# Minibinder replacements against a SET domain methyltransferase

The target is a SET domain-containing protein-lysine N-methyltransferase from Candidatus Aenigmatarchaeota archaeon.

Target sequence: MIFAKLKVRNAAGNQKGVFAAENIENGKKMLDFPGKIVPEEKSNPLDLQISKNTVIRASSKNQIDNFLNHSCDPTACVKKKGEVFYLISIKNIKKGDEITFDYDTTDYDNKEFEFSCSCKSLKCRKMIRGFKYLDARQKKKLSRYLIPYLKRIFENQKK

Starting binder: MKDKKRAKLLFEMIVDNDLLITGDKEKYEEYRKYVDRIDDVEKVREIAENIKKELEKVDESEFAQKNKMLLKQTFRLIDELLEILDS

Structure prediction before any mutation:
């Protein structure tokens, strides 16, 4: 389901992205991730990873969450509420702003499909390759935005 | 064929990814039939090579970041499958 006015359109870097079509206050649900559960060993990059072993696969290529781009200084994060995962704003978002989240808060190991980030933030990690490859300082900075299975991994690694 | 189970998995993923990239349902339905006929090596190779040629021509301007990653995965799967079929 979509809970805010959102639009897919051209973004920086000659690619599509998701944009706010209204002002969105901090802490608001924007969408959920409808689809089917797929084993991680059969996953593709469009899938949302929700545990070390499982992903959610979108129902069609045109599902709006497939167009969400990465930022190291994002406007949103993925949170679980009950049994449902939501994209939640983490700052006030103006109409026309791009909706982004940090892929390293959901993906465990993305080294095979790593990419260079050009978000131009002072927080930019430059290479985006999954939570597994973050150092301890980076993991601490992201810790409050981690999807639950990564939060558990992070807490166990502190021990 | 050296590893039929692996070839079958790779081919299924390649065909599924091609549908997600191109949206061509008619080709998908035709190609998908060969998941259960993976021993038809010449035809499976032909399909994998056809998908590779098709994807080399894709206009990435319609892609979000994840679609670019999906394209990369699909090329790597094709290369591995073709290597198995050549063994």
């Amino acid at each position: 389901m979509i809970f805010a006015k959102l639009k897919v359109r051209n973004a920086a870097g000659n690619q599509k992205g998701v944009f706010a079509a209204e002002n969105i206050e901090n802490g608001k649900k924007m969408l959920d991730f409808p689809g089917k559960i797929v084993p991680e060993e059969k996953s593709n990059p469009l899938d949302l990873q929700i545990s070390k072993n499982t992903v959610i696969r979108a129902s069609s290529k045109n599902q709006i969450d497939n167009f969400l781009n990465h930022s190291c200084d994002p406007t949103a994060c993925v949170k679980k509420k009950g049994e449902v995962f939501y994209l939640i704003s983490i700052k006030n978002i103006k109409k026309g702003d791009e909706i982004t989240f940090d892929y390293d808060t959901t993906d465990y190991d993305n080294k095979e499909f790593e990419f260079s980030c050009s978000c131009k933030s002072l927080k930019c990690r430059k290479m985006i390759r999954g939570f597994k490859y973050l150092d301890a300082r980076q993991k601490k900075k992201l810790s409050r935005y981690l999807i639950p299975y990564l939060k558990r991994i992070f807490e166990n690694q502190k021990k | 064929m050296k590893d039929k189970k692996r070839a079958k998995l790779l081919f299924e993923m390649i065909v599924d990814n091609d549908l997600l990239i191109t949206g061509d349902k008619e080709k998908y339905e035709e190609y998908r039939k060969y998941v259960d006929r993976i021993d038809d090596v010449e035809k499976v190779r032909e399909i994998a090579e056809n998908i590779k040629k098709e994807l080399e021509k894709v206009d990435e301007s319609e892609f979000a970041q994840k679609n670019k990653m999906l394209l990369k995965q699909t090329f790597r799967l094709i290369d591995e499958l073709l290597e198995i079929l050549d063994s």

All structures and binding changes here are computational predictions, unconfirmed by measurement.

## K66S + D86S

The calculation favors K66S + D86S, making this mutant the current lead. In binder helix 4, Lys66 lies against target Pro45, Leu46 and Tyr103, whereas the shorter serine keeps only Leu46. Binder Leu20 also picks up that leucine, and position 86 has no lasting contact either way. The contacts don't clearly explain the gain.

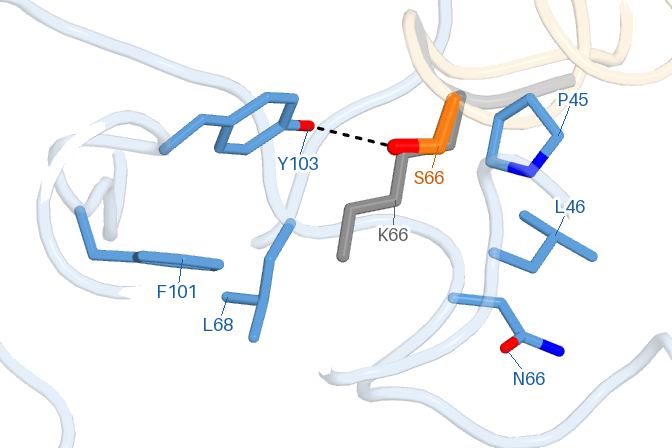
K66S near target Pro45, Leu46 and Tyr103, with the old side chain gray, the new one orange and target residues blue. Throughout, dashed lines are the polar contacts of just the one model drawn; the discussion ignores those that don't recur across predictions.

## Q65M + N67D + Q73E + R76L

Q65M + N67D + Q73E + R76L is expected to reduce affinity sharply, and the complex cannot be placed reliably. In the current lead, binder Gln73 and Arg76 hydrogen-bond to the backbones of target Ser43 and Glu112. Glutamate and leucine side chains cannot donate those bonds, but four simultaneous helix 4 replacements leave the cause open.

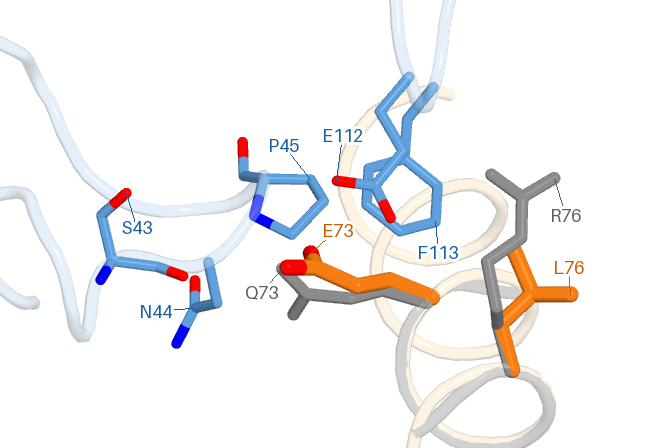
Q73E and R76L overlaid on the earlier pose, near target Ser43, Glu112 and Phe113.

## I21W + E60K + F63W + Q73N

The predicted effect of I21W + E60K + F63W + Q73N is negative. Both new tryptophans reach target Lys61, but Asn73, a methylene shorter than glutamine, loses target Ser43 and Asn44. Binder Ser66 and Leu70 also lose packing, so losses along helix 4 may outweigh the added aromatic contact.

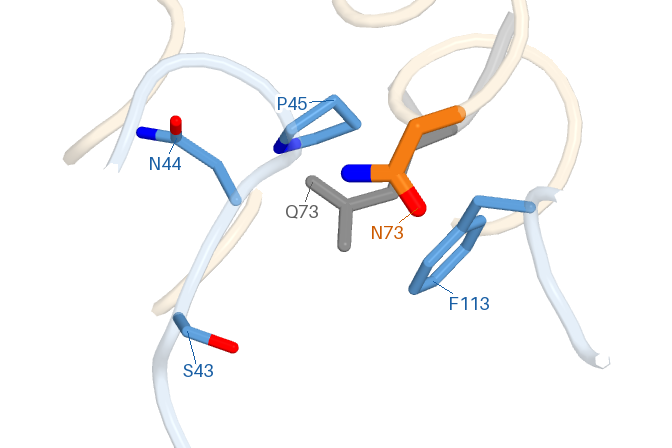
Q73N beside target Ser43, Asn44, Pro45 and Phe113.

## E12K + D16L + I21T + F63Y

E12K + D16L + I21T + F63Y is strongly disfavored by the calculation and yields no trustworthy pose. In the current lead, Glu12 and Asp16 of binder helix 1 form salt bridges with target Lys42 and Arg57. Reversing one charge and removing the other plausibly hurts, though the other replacements may contribute.

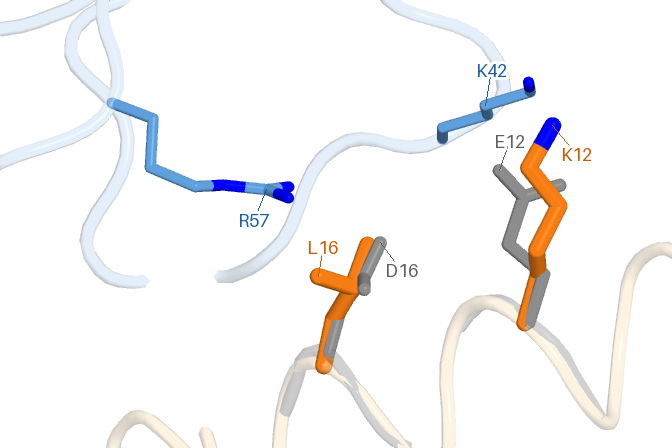
E12K and D16L overlaid on the earlier pose, near target Lys42 and Arg57.

## E12R + R76K

For E12R + R76K, the predicted effect is strongly negative. Binder Arg12 loses the salt bridge to target Lys42, and the bridge from binder Asp16 to target Arg57 disappears too. Lys76 pairs with target Glu112 but gives up arginine's hydrogen bond to its backbone. Either replacement could be responsible.

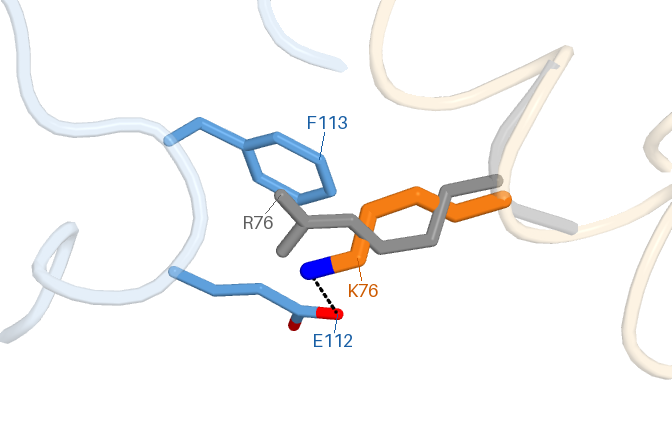
R76K beside target Glu112 and Phe113.

## L20D + Q65M

The calculation strongly disfavors L20D + Q65M. Binder Leu20, in helix 1, rests on target Leu46 and Arg57. Aspartate trades that packing for a hydrogen bond to target Asn44 and a salt bridge with Arg57, perhaps too little return for desolvating a charge. Binder Met65 keeps the contacts with target Asn69 and Phe115, but cannot donate a side-chain hydrogen bond.

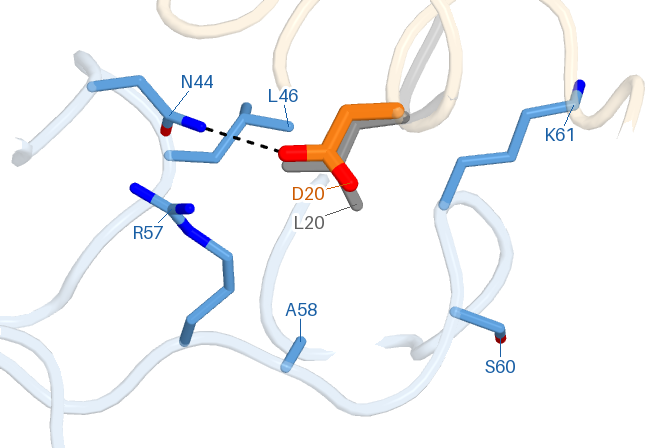
L20D among target Asn44, Leu46 and Arg57.

## L9R + E62F + Q65I + K72D

A large drop in affinity is expected from L9R + E62F + Q65I + K72D. Binder Leu9 lies along target Lys42, while arginine loses that contact, possibly through charge repulsion. Ile65 retains the main-chain bond to target Asn69 and adds packing on target Tyr103, though its branched side chain suits a helix less well. Positions 62 and 72 only graze the target.

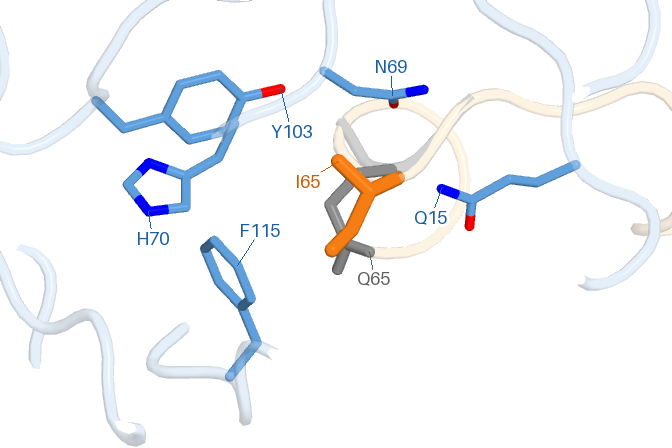
Q65I near target Asn69, Tyr103 and Phe115.

## D16K + Q73H

D16K + Q73H has a strongly negative predicted effect, with no dependable pose. Lysine would put a positive charge where binder Asp16 pairs with target Arg57. Histidine's rigid ring may also struggle to copy glutamine's reach to the target Ser43 backbone.

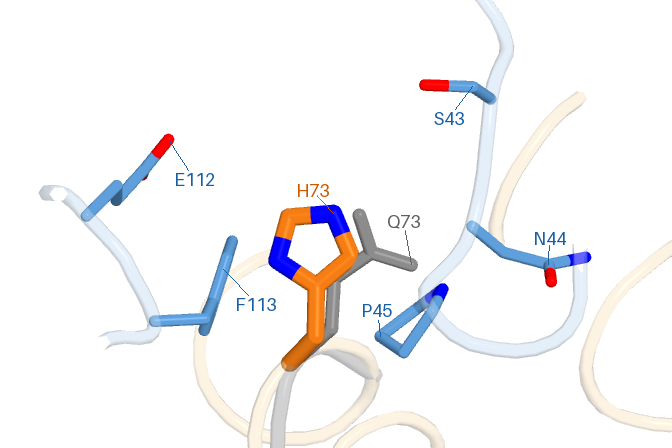
Q73H overlaid on the earlier pose, near target Ser43, Pro45 and Phe113.

## L20Q + R76I

L20Q + R76I is disfavored by the calculation. Binder Gln20 hydrogen-bonds to target Asn44 but leaves target Leu46. Ile76 still touches target Phe113 but cannot bond to the Glu112 backbone. A hydrophobic site turns polar and a polar one hydrophobic, and either mismatch could matter.

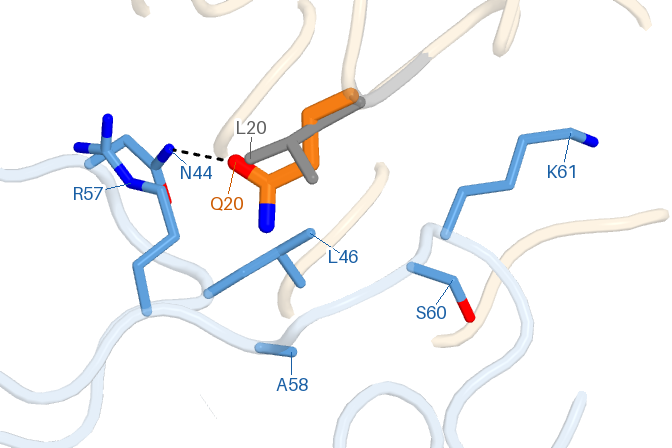
L20Q near target Asn44, Leu46 and Arg57.

## I21L + A64D

Affinity is expected to fall with I21L + A64D. Position 21 only brushes target Lys61 either way. In the binder loop, Asp64 keeps alanine's contact with target Phe67 and adds Lys16, but its neighbors Phe63 and Gln65 lose their main-chain bonds to target Lys16 and Asn69. The larger, charged residue may unseat the loop.

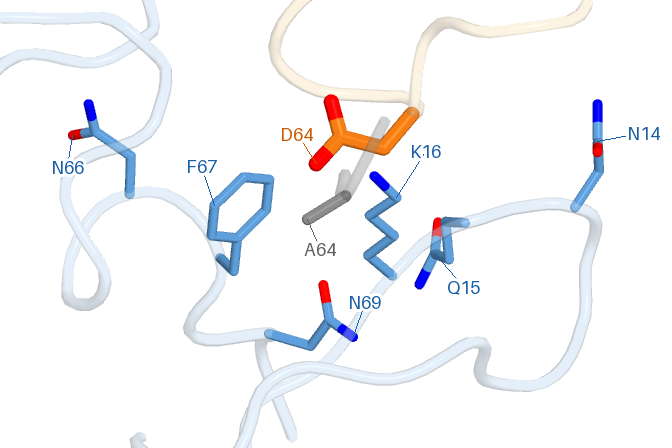
A64D beside target Lys16, Phe67 and Asn69.

## S66Q + R76G

The predicted effect is negative for S66Q + R76G. Binder Gln66 adds target Tyr103 to its Leu46 contact, while Gly76 loses both target Glu112 and Phe113. Glycine also tends to destabilize helices, making it the likelier culprit.

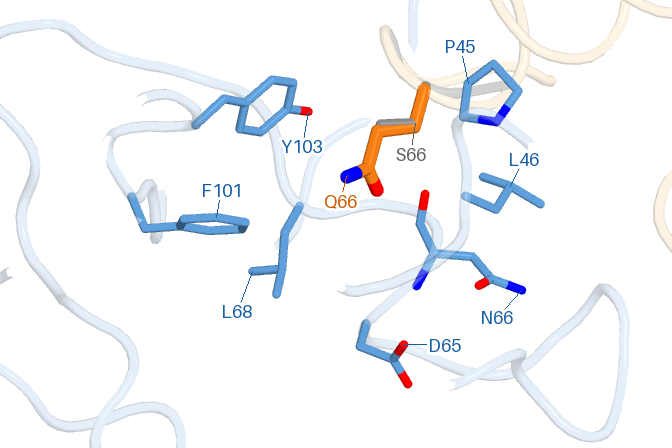
S66Q near target Leu46 and Tyr103.

## L20F + I21L

The calculation disfavors L20F + I21L. Binder Phe20 keeps target Leu46 and Arg57 and spreads onto Ala58, Ser60 and Lys61, while Leu21 remains peripheral. The contacts don't explain the decline, although the ring might fit this polar loop poorly.

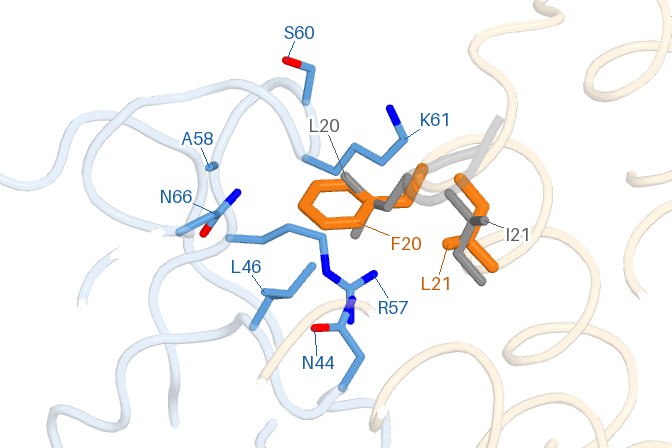
L20F and I21L near target Leu46, Arg57, Ser60 and Lys61.

## S66R + Q73E

S66R + Q73E is expected to enhance affinity and becomes the current lead. Binder Arg66 lies against target Pro45, Leu46 and Tyr103 and hydrogen-bonds to the backbones of target Leu46 and Asp65. Its long stem supplies packing, and its guanidinium group suits backbone carbonyls. Glu73 loses target Ser43 and Asn44, so arginine probably drives the gain, though it is not tested alone.

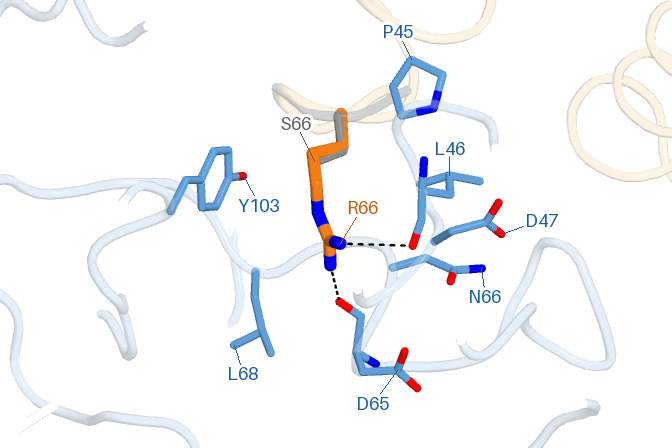
S66R among target Pro45, Leu46, Asp65 and Tyr103.

## K8A + L20Y

K8A + L20Y is heavily disfavored by the calculation. Position 8 makes no lasting contact, and binder Tyr20 adds target Ser60 to leucine's partners. Elsewhere, binder Asn17 loses its bond to target Asn44, and binder Gln65 loses target His70 and Tyr103. The bulky ring may shift the binder's seating.

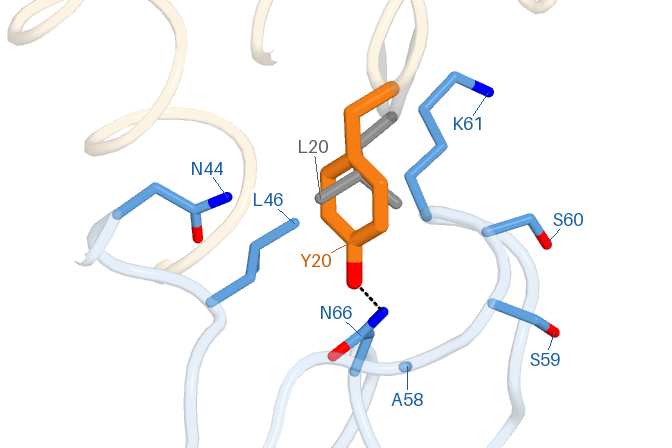
L20Y near target Leu46, Ser60 and Lys61.

## E30K + E60T + N67Q + E73Q

The predicted effect of E30K + E60T + N67Q + E73Q is positive, and this mutant takes over as the current lead. Restored binder Gln73 again donates a hydrogen bond to the target Ser43 backbone and touches Asn44. The longer Gln67 settles against target Phe67, while binder Lys30 and Thr60 make no persistent contact. The two glutamines plausibly help, but their contributions cannot be separated from the rest.

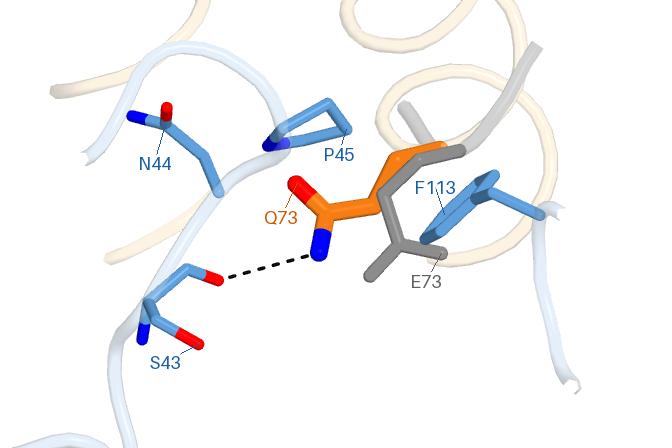
E73Q beside target Ser43, Asn44, Pro45 and Phe113.

## L20W + F63D

L20W + F63D is expected to reduce affinity. Binder Trp20 extends over target Arg57, Ala58 and Lys61. Asp63 loses phenylalanine's main-chain bond to target Lys16, which binder Glu62 takes up, and binder Gln65 stops packing against target Tyr103 and Phe115. This suggests the loop has slipped.

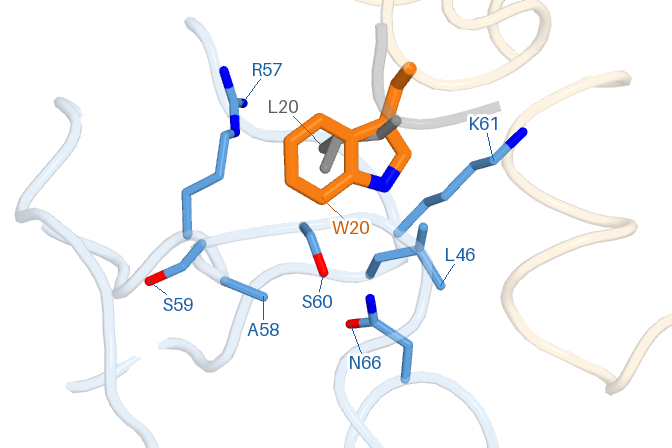
L20W near target Leu46, Arg57, Ser60 and Lys61.

## What the predictions favor

The best design overall carries E30K + E60T + K66R + N67Q + D86S relative to the start. The calculation strongly favors it over the starting binder, and its modelled interface is confident.

Final binder: MKDKKRAKLLFEMIVDNDLLITGDKEKYEKYRKYVDRIDDVEKVREIAENIKKELEKVDTSEFAQRQKMLLKQTFRLIDELLEILSS

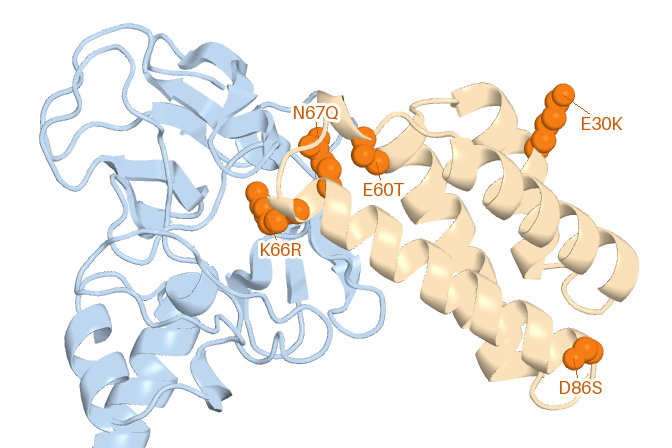
The final complex, with the target pale blue, the binder pale orange and changed side chains as orange spheres.

Binder helix 4 carries much of the interface. The predictions favor long hydrogen-bond donors that reach the target backbone: Gln65 to His70, Arg66 to Leu46 and Asp65, Gln73 to Ser43, and Arg76 to Glu112. Between them, binder Met69 and Leu70 provide hydrophobic cover around target Pro45, though neither is varied. In the preceding binder loop, Phe63 and a small Ala64 go with an intact main-chain bond to target Lys16.

In binder helix 1, the predictions favor acidic residues at 12 and 16, facing the basic patch of target Lys42 and Arg57, and leucine at 9 and 20. They argue against positive charges facing that patch, polar or aromatic residues at 20, and replacing Gln65 or Arg76. Every mutant combines replacements, so these individual preferences remain inferences.